Researcher: How can a small helical binder cover exposed hydrocarbon while satisfying the acidic and basic groups around it? That is the problem posed by this site on the putative pre-16S rRNA nuclease of Escherichia coli.

The target sequence is: MSGTLLAFDFGTKSIGVAVGQRITGTARPLPAIKAQDGTPDWNIIERLLKEWQPDEIIVGLPLNMDGTEQPLTARARKFANRIHGRFGVEVKLHDERLSTVEARSGLFEQGGYRALNKGKVDSASAVIILESYFEQGY

The starting minibinder, 89 residues long, is: SVIEEFRKELKKAKNFEDLKEVLINVVKDEFKRLKEEAEEYAEEGDEKKAEEIEEEELELIIEVMRATNKNHREFMFTSEFKELMHELV

Computed backbone of the complex, before any changes:
Amino acid sequence: MSGTLLAFDFGTKSIGVAVGQRITGTARPLPAIKAQDGTPDWNIIERLLKEWQPDEIIVGLPLNMDGTEQPLTARARKFANRIHGRFGVEVKLHDERLSTVEARSGLFEQGGYRALNKGKVDSASAVIILESYFEQGY
Amino acid sequence: SVIEEFRKELKKAKNFEDLKEVLINVVKDEFKRLKEEAEEYAEEGDEKKAEEIEEEELELIIEVMRATNKNHREFMFTSEFKELMHELV
């Protein structure tokens, strides 16, 4: 086991990405992936998986403010299922409303993050997803 | 600092409309300032400084989200909050 995890914040136009390490409980943003109606360039995801060799993939569940599901929620589940089907990696769906512990601050490597300007809100969200997952003891 | 003020005011927010007002009143101008500063350095050809400012902006985005998750986690992963952050940044 590498102890490395990837997290995705699914969106139909942009998918936020973060990578983290279970042992340190830290996460950092990676460049967001452009999507066309929820479909990414799967070669980009394949490259991420080859590079990072994650033990698990975490996909956040987008919900309405009242906690009910929305059409995007089903799309996020479909995205997670497609990753599992294409690549055979364990994928967990994470509902952030279940977390009670503040995520720790992550440290960024300075100067190497230029490409992350696009989709930075989405990748920041993916960082929070992964940090919250770590705080649950996983 | 902007994030310290954000954390303080965020504790007073009781609903999403309050959260929106805190974001607009406390952090919106700082996001705008950082974006404009990075664009100015990039136009001058100082790519290293532009990158430093862009990283500072991203760190602020993450810290704002961390604080929101801590104090108002019911809003953090909603479409409404994400759309608001996209508008501010």
């Amino acid at each position: 086991m590498s102890g490395t995890l990837l997290a995705f914040d699914f969106g139909t136009k942009s998918i936020g990405v973060a990578v983290g390490q279970r042992i340190t409980g830290t996460a950092r943003p990676l460049p967001a992936i452009k999507a066309q109606d929820g479909t990414p360039d799967w070669n980009i995801i394949e490259r991420l998986l080859k590079e990072w060799q994650p033990d698990e993939i975490i996909v956040g569940l987008p919900l309405n403010m009242d906690g009910t599901e929305q059409p995007l929620t089903a799309r996020a589940r479909k995205f997670a299922n497609r990753i599992h089907g294409r690549f055979g990696v364990e994928v967990k769906l994470h509902d952030e409303r279940l977390s009670t512990v503040e995520a720790r601050s992550g440290l960024f490597e300075q100067g190497g993050y230029r490409a992350l300007n696009k989709g930075k809100v989405d990748s920041a969200s993916a960082v929070i997803i992964l940090e919250s997952y770590f705080e649950q003891g996983y | 600092s902007v994030i310290e003020e954000f954390r303080k005011e965020l504790k007073k927010a009781k609903n999403f409309e309050d959260l929106k007002e805190v974001l607009i009143n406390v952090v919106k101008d700082e996001f705008k300032r950082l974006k404009e500063e990075a664009e100015e350095y990039a136009e001058e050809g100082d790519e290293k400084k532009a990158e430093e400012i862009e990283e500072e902006e991203l760190e602020l985005i993450i810290e704002v989200m961390r604080a929101t998750n801590k104090n108002h986690r019911e809003f953090m992963f909603t479409s409404e909050f994400k759309e608001l952050m996209h508008e501010l940044v």

Modeller: Every structure and binding outcome discussed here comes from computational prediction, not measurement. Each mutant of the binder is compared with the parent sequence, meaning the best design so far.

Researcher: What does Arg66Gln+Glu80Leu do?

Modeller: Binder Arg66, in helix 3, forms a salt bridge with target Glu131, while Glu80, in helix 4, touches target Met65. The pair is predicted to be tolerated, without displacing the parent sequence. Gln66 hydrogen-bonds to Glu131 and the target's Arg104 backbone, which may compensate for the lost charge. Leu80 makes no lasting contact.

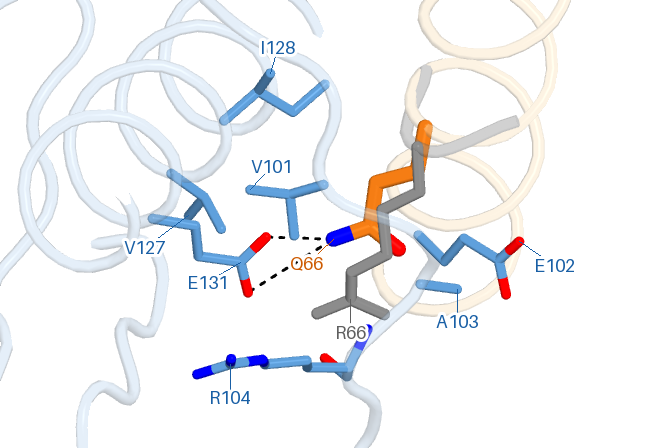
Arg66Gln, with the old side chain gray, the new one orange, and target residues including Arg104, Ile128 and Glu131 blue. Dashes in these pictures mark polar contacts in a single prediction; the text follows the consensus of the predictions, so the two can differ.

Researcher: And Glu57Leu+Glu63Asp+Glu74Lys+Thr78Tyr?

Modeller: Glu57 pairs with target Lys120, and Thr78 rests against target Asn64 and Met65; the other two have little or no contact. This mutant is expected to reduce affinity. Its placement is uncertain, so losing the salt bridge is only a possible cause.

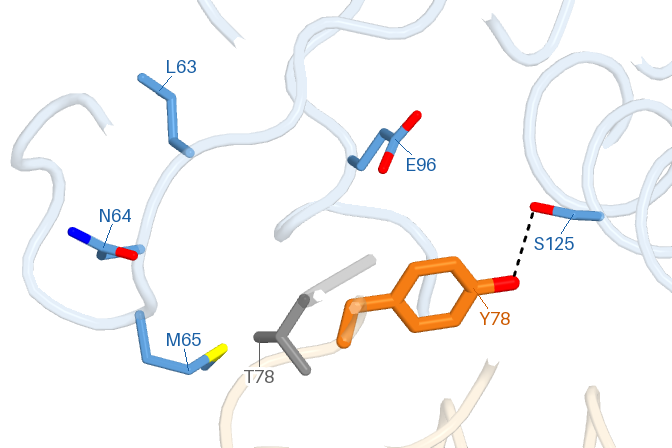
Thr78Tyr with target Asn64, Met65 and Glu96.

Researcher: What about Arg7Lys+Lys82Arg?

Modeller: Arg7, in helix 1, has no regular partner, whereas Lys82, in helix 4, bridges target Asp9 and Asp122. Affinity is expected to stay about level. Arg82 keeps both salt bridges and hydrogen-bonds to target Ser125, suggesting that either positive side chain suits this acidic spot.

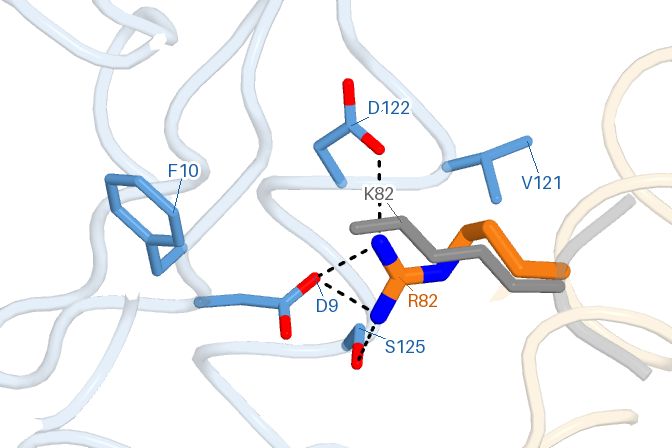
Lys82Arg with target Asp9, Asp122 and Ser125.

Researcher: How does Leu58Met+Asn69Tyr+Arg73Asn+Glu80Met fare?

Modeller: Leu58 lies against target Pro29, Phe108 and Tyr113, Asn69 against target Ile128, and Glu80 against target Met65. Arg73, in a loop, bonds to the target backbone at Arg97 and Ser99. The combination is predicted to be tolerated, with no gain. Met58 keeps Pro29, while Tyr69 and Asn73 bond to the target's Leu98 backbone, so new contacts may balance lost ones.

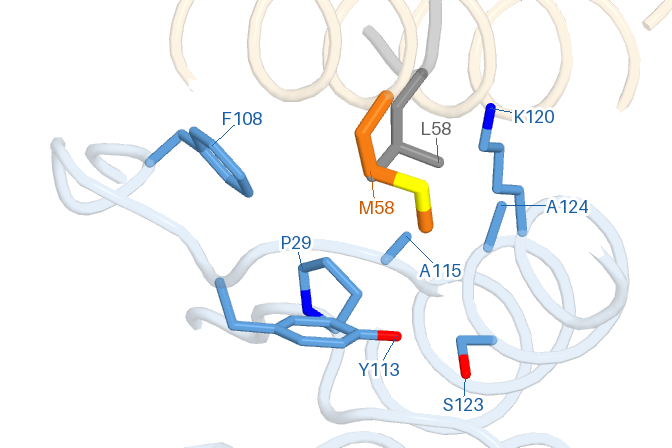
Leu58Met with target Pro29, Phe108, Lys120 and Ala124.

Researcher: What happens with Met65Arg+Arg66Tyr?

Modeller: The binder's Met65 covers target Val121, Ala124 and Ile128, beside Arg66 and its bridge to target Glu131. These mutations are predicted to be severely damaging. No reliable bound arrangement emerges. Placing a charge on a nonpolar patch and removing a salt bridge could both contribute.

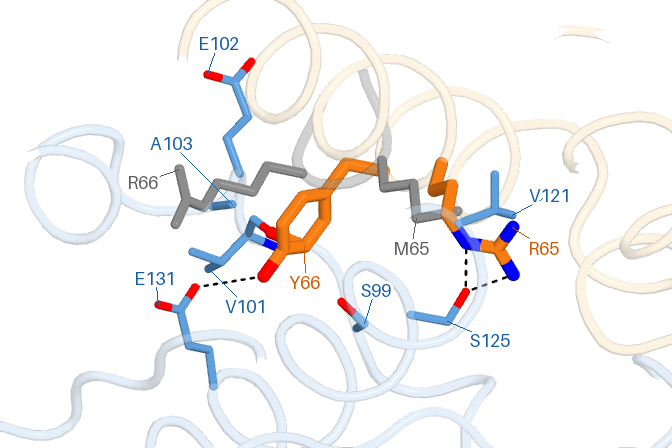
Met65Arg+Arg66Tyr with target Val121, Ser125 and Glu131.

Researcher: And Glu51Trp+Leu58Val+Ser79Asp+Glu80Tyr?

Modeller: Glu51 pairs with target Arg114, Leu58 meets target Pro29 and nearby aromatic rings, Ser79 bonds to target Gln70, and Glu80 touches target Met65. Reduced affinity is expected. The complex is too uncertain to show which mutation is responsible.

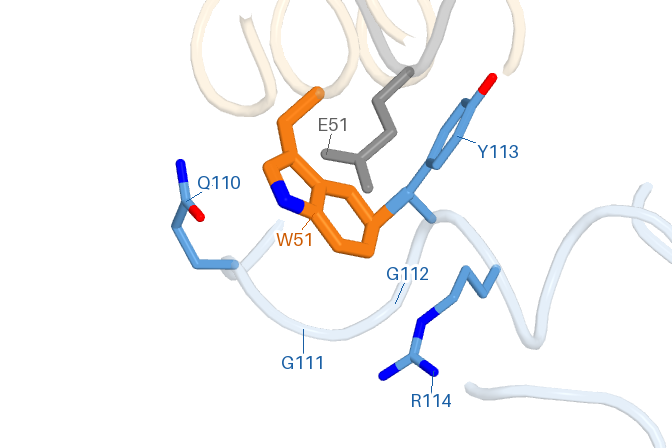
Glu51Trp with target Tyr113 and Arg114.

Researcher: What does Glu63Asp+Lys82Arg give?

Modeller: Glu63 has no consistent contact, and Lys82 holds the two target aspartates. The changes are predicted to be tolerated, leaving the starting design as the parent sequence. Arg82 again bridges both acids, now also bonding to the target backbone at Phe10 and Ser14. The preserved charge seems to matter more than the extra bonds.

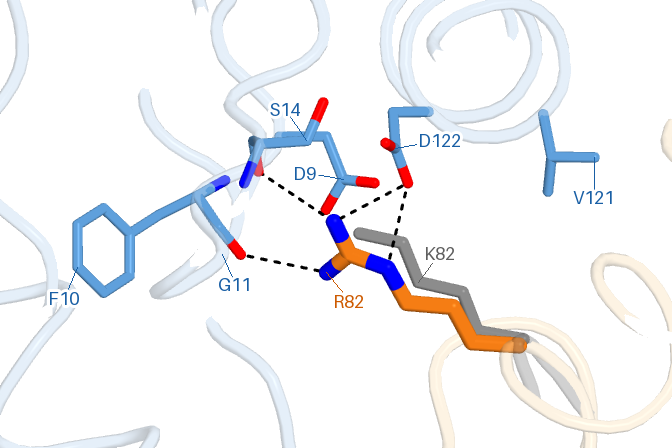
Lys82Arg with target Asp9, Phe10, Ser14 and Asp122.

Researcher: How about Glu57Lys+Thr78Gln?

Modeller: Glu57 offsets the charge of target Lys120, and Thr78 contacts target Asn64 and Met65. This pair is expected to reduce affinity sharply. The binder cannot be placed with confidence. Repulsion between the lysines is plausible, although the effect of Gln78 cannot be separated out.

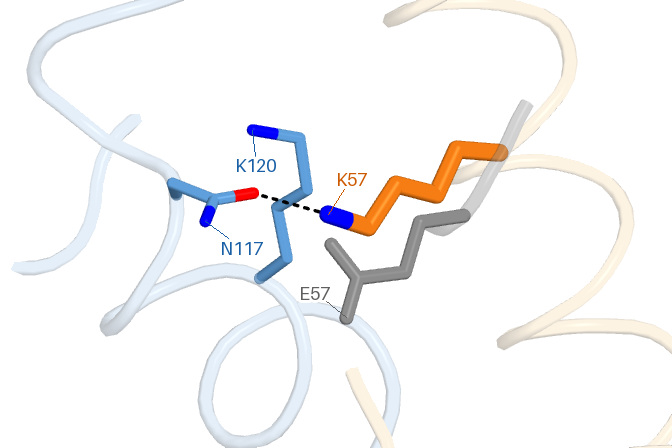
Glu57Lys with target Asn117 and Lys120.

Researcher: And Glu74Trp+Val89Glu?

Modeller: Glu74, in the loop, grazes target Met65 and Arg97, while terminal Val89 sits against target Lys120 and Val121. The mutant is predicted to be damaging. Trp74 leans on Arg97, and Glu89 touches Val121 and bonds to its backbone. An added carboxylate beside hydrocarbon may cost more than these contacts return.

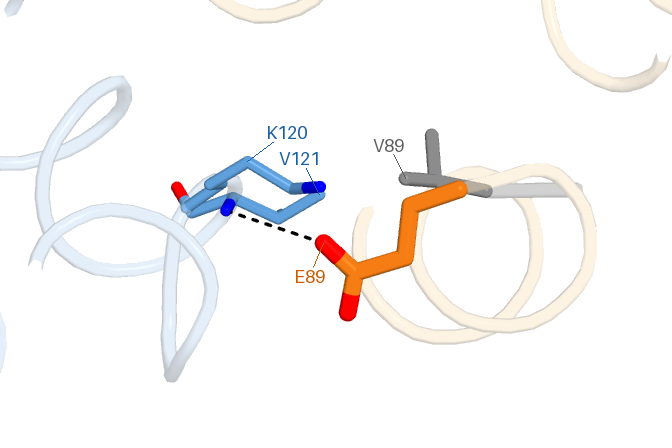
Val89Glu with target Lys120 and Val121.

Researcher: What about Lys35Arg+Ile62Val?

Modeller: Lys35, in helix 2, has no stable partner; Ile62, in helix 3, meets target Pro29, Phe108 and Ala124. The pair is expected to enhance affinity slightly and becomes the parent sequence. Val62 retains Pro29 and Ala124, Arg35 brushes target Asn117, and the binder shifts, bringing its Ile61 onto target Val121. The smaller valine may permit this reseating, but neither mutation is tested alone.

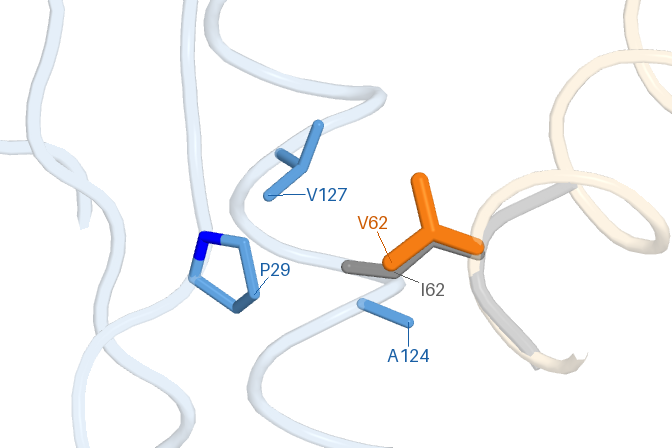
Ile62Val with target Pro29, Ala124 and Val127, the old binder overlaid on the new pose.

Researcher: How does Glu39Phe+Met65Leu+Arg73Tyr+Thr78Glu compare?

Modeller: In this parent sequence, Glu39 touches target Tyr113, binder Met65 covers the nonpolar patch, Arg73 skims target Glu96, and Thr78 meets target Ser99. The set is predicted to be damaging. The binder moves, Phe39 and Glu78 lack steady partners, and Tyr73 reaches target Arg97 and Leu98. Leu65 loses target Val121 and Ile128, so poorer hydrophobic coverage may contribute.

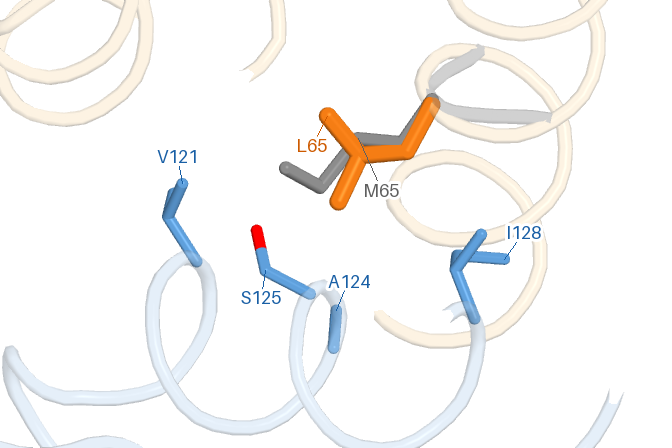
Met65Leu with target Val121, Ala124, Ser125 and Ile128, the old binder overlaid on the new pose.

Researcher: And Leu58Met+Lys82Arg?

Modeller: Leu58 now contacts target Pro29 and Lys120, while Lys82 still bridges the target aspartates. Predicted affinity is essentially unchanged, so neither mutation is kept. Both replacements preserve those partners despite a shift of the binder, probably because each conserves the original chemistry.

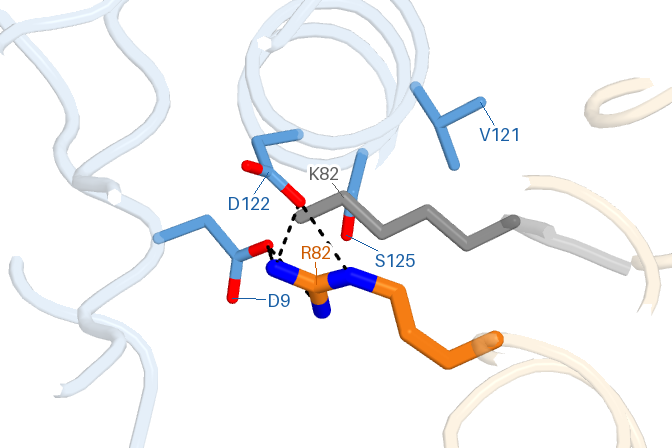
Lys82Arg with target Asp9, Val121 and Asp122.

Researcher: What does His86Tyr do?

Modeller: His86, in helix 4, touches target Lys118 and Val121, hydrogen-bonding to the Lys118 backbone and target Asp122. The mutation is predicted to be highly advantageous and is carried forward. Tyr86 gives up the backbone bond but keeps the rest and also lies against Asp122. Its larger ring probably covers this surface better while still offering a hydrogen-bond donor.

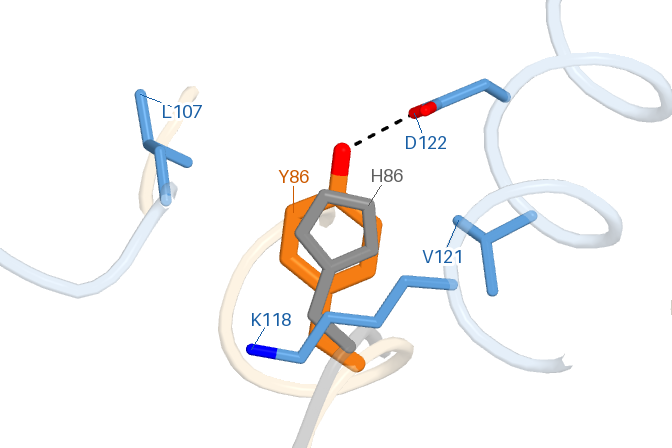
His86Tyr with target Lys118, Val121 and Asp122.

Researcher: What about Glu52Arg+Asn69His+Thr78Tyr+Ser79Gly?

Modeller: Asn69 touches target Ile128 and Thr78 target Ser99; Glu52 and Ser79 have no persistent contacts. Together the mutations are expected to enhance affinity, and all enter the parent sequence. His69 keeps Ile128 and bonds to target Glu96, which also gains a salt bridge from binder Arg73. Tyr78 and Gly79 only graze target Val101, and Arg52 stays free. The bonds to Glu96 may explain the gain, but no single mutation can take credit.

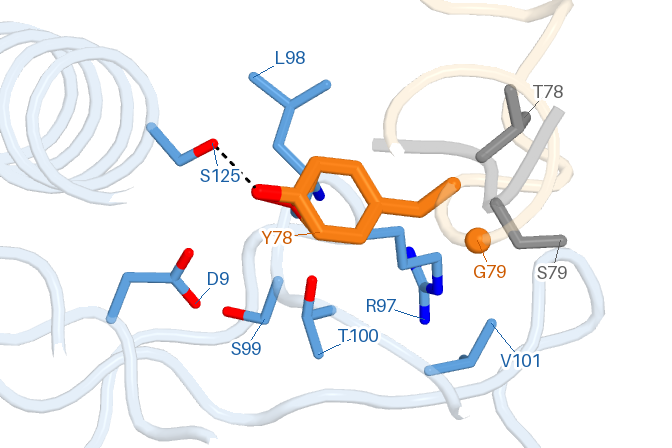
Thr78Tyr+Ser79Gly with target Leu98, Ser99 and Val101.

Researcher: And Tyr78Ile?

Modeller: Tyr78, at the start of helix 4, has only that faint contact with target Val101. Replacing it is predicted to be damaging. Ile78 brushes target Leu98 and Thr100, the binder shifts, and its Arg73 loses target Glu96. The direct contacts explain little; tyrosine may help position the neighbouring binder loop.

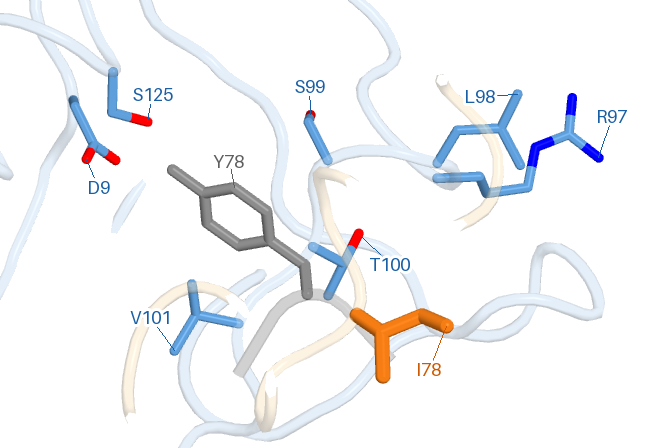
Tyr78Ile with target Leu98, Thr100 and Val101.

Researcher: How does Arg66Tyr fare alone?

Modeller: Arg66 now bonds to the target's Ala27 backbone, besides touching target Ile128 and pairing with Glu131. A large reduction in affinity is expected. Tyr66 retains only Ile128. Since glutamine kept polar contacts here in a tolerated mutant, lost hydrogen bonding is a likelier cause than lost charge alone.

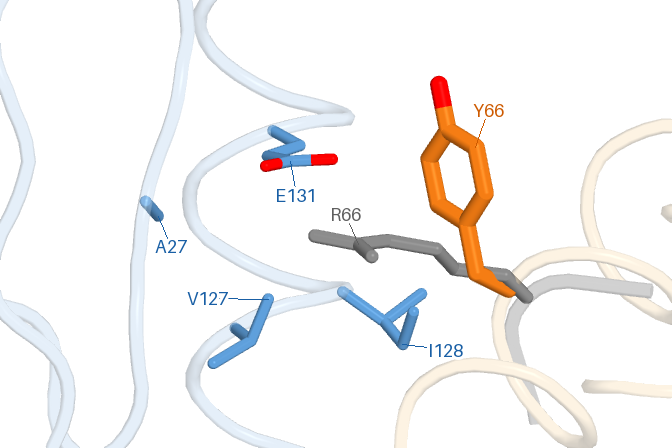
Arg66Tyr with target Ala27, Ile128 and Glu131.

Researcher: What happens with Tyr78His+Gly79Ile+Lys82His+Val89Gln?

Modeller: Tyr78 and Gly79 skim target Val101, Lys82 bridges target Asp9 and Asp122, and Val89 meets target Asn117 and Val121. The mutant is predicted to be strongly damaging. In a shifted complex, His78 and Ile79 gain contacts around target Thr100, but His82 and Gln89 scarcely reach the target. Histidine is shorter than lysine and mostly neutral, so its missing salt bridges are a likely contributor.

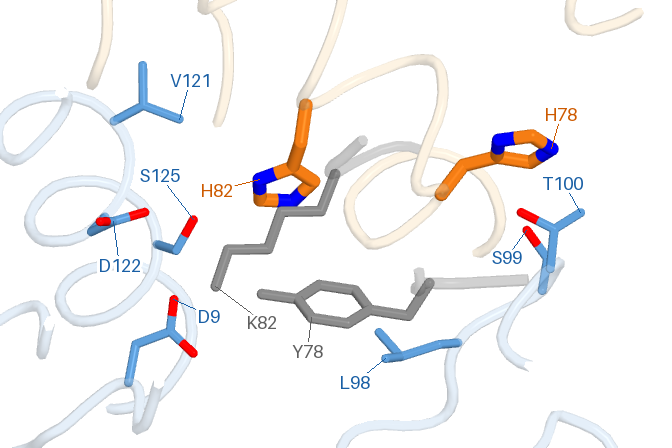
Tyr78His+Lys82His with target Asp9, Ser99, Thr100 and Asp122.

Researcher: Which design comes out best overall?

Modeller: The one carrying Lys35Arg+Glu52Arg+Ile62Val+Asn69His+Thr78Tyr+Ser79Gly+His86Tyr. Together these are expected to enhance affinity greatly over the start, and the interface is predicted with confidence.

Its sequence is: SVIEEFRKELKKAKNFEDLKEVLINVVKDEFKRLREEAEEYAEEGDEKKAERIEEEELELIVEVMRATHKNHREFMFYGEFKELMYELV

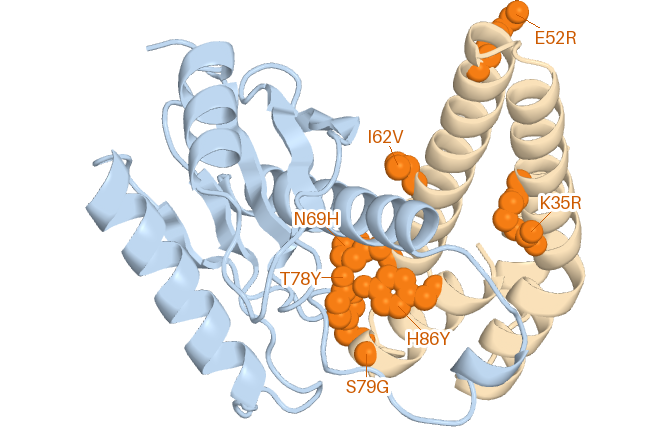
The whole final complex, with the target pale blue, the binder pale orange, and side chains that differ from the start as orange spheres.

Researcher: What does this target want from a binder?

Modeller: The predictions favor a nonpolar face on helix 3, with binder Leu58, Ile61, Val62 and Met65 covering target Pro29, Val121, Ala124 and Ile128. On helix 4 they favor lysine or arginine at 82 for target Asp9 and Asp122, and tyrosine at 86, the clearest single gain, against target Lys118, Val121 and Asp122.

Around that core, they favor an acid at binder position 57 facing target Lys120, and a flexible hydrogen-bond donor at 66 for target Glu131. Binder His69 and Arg73 suit target Glu96, though that evidence comes from combined mutations, and in that setting tyrosine is preferred to isoleucine at 78.

The predictions argue directly against tyrosine at 66. With less certainty, because other mutations came along, they also disfavor charge at 65 or 89, loss of the acid at 57, and histidine at 82.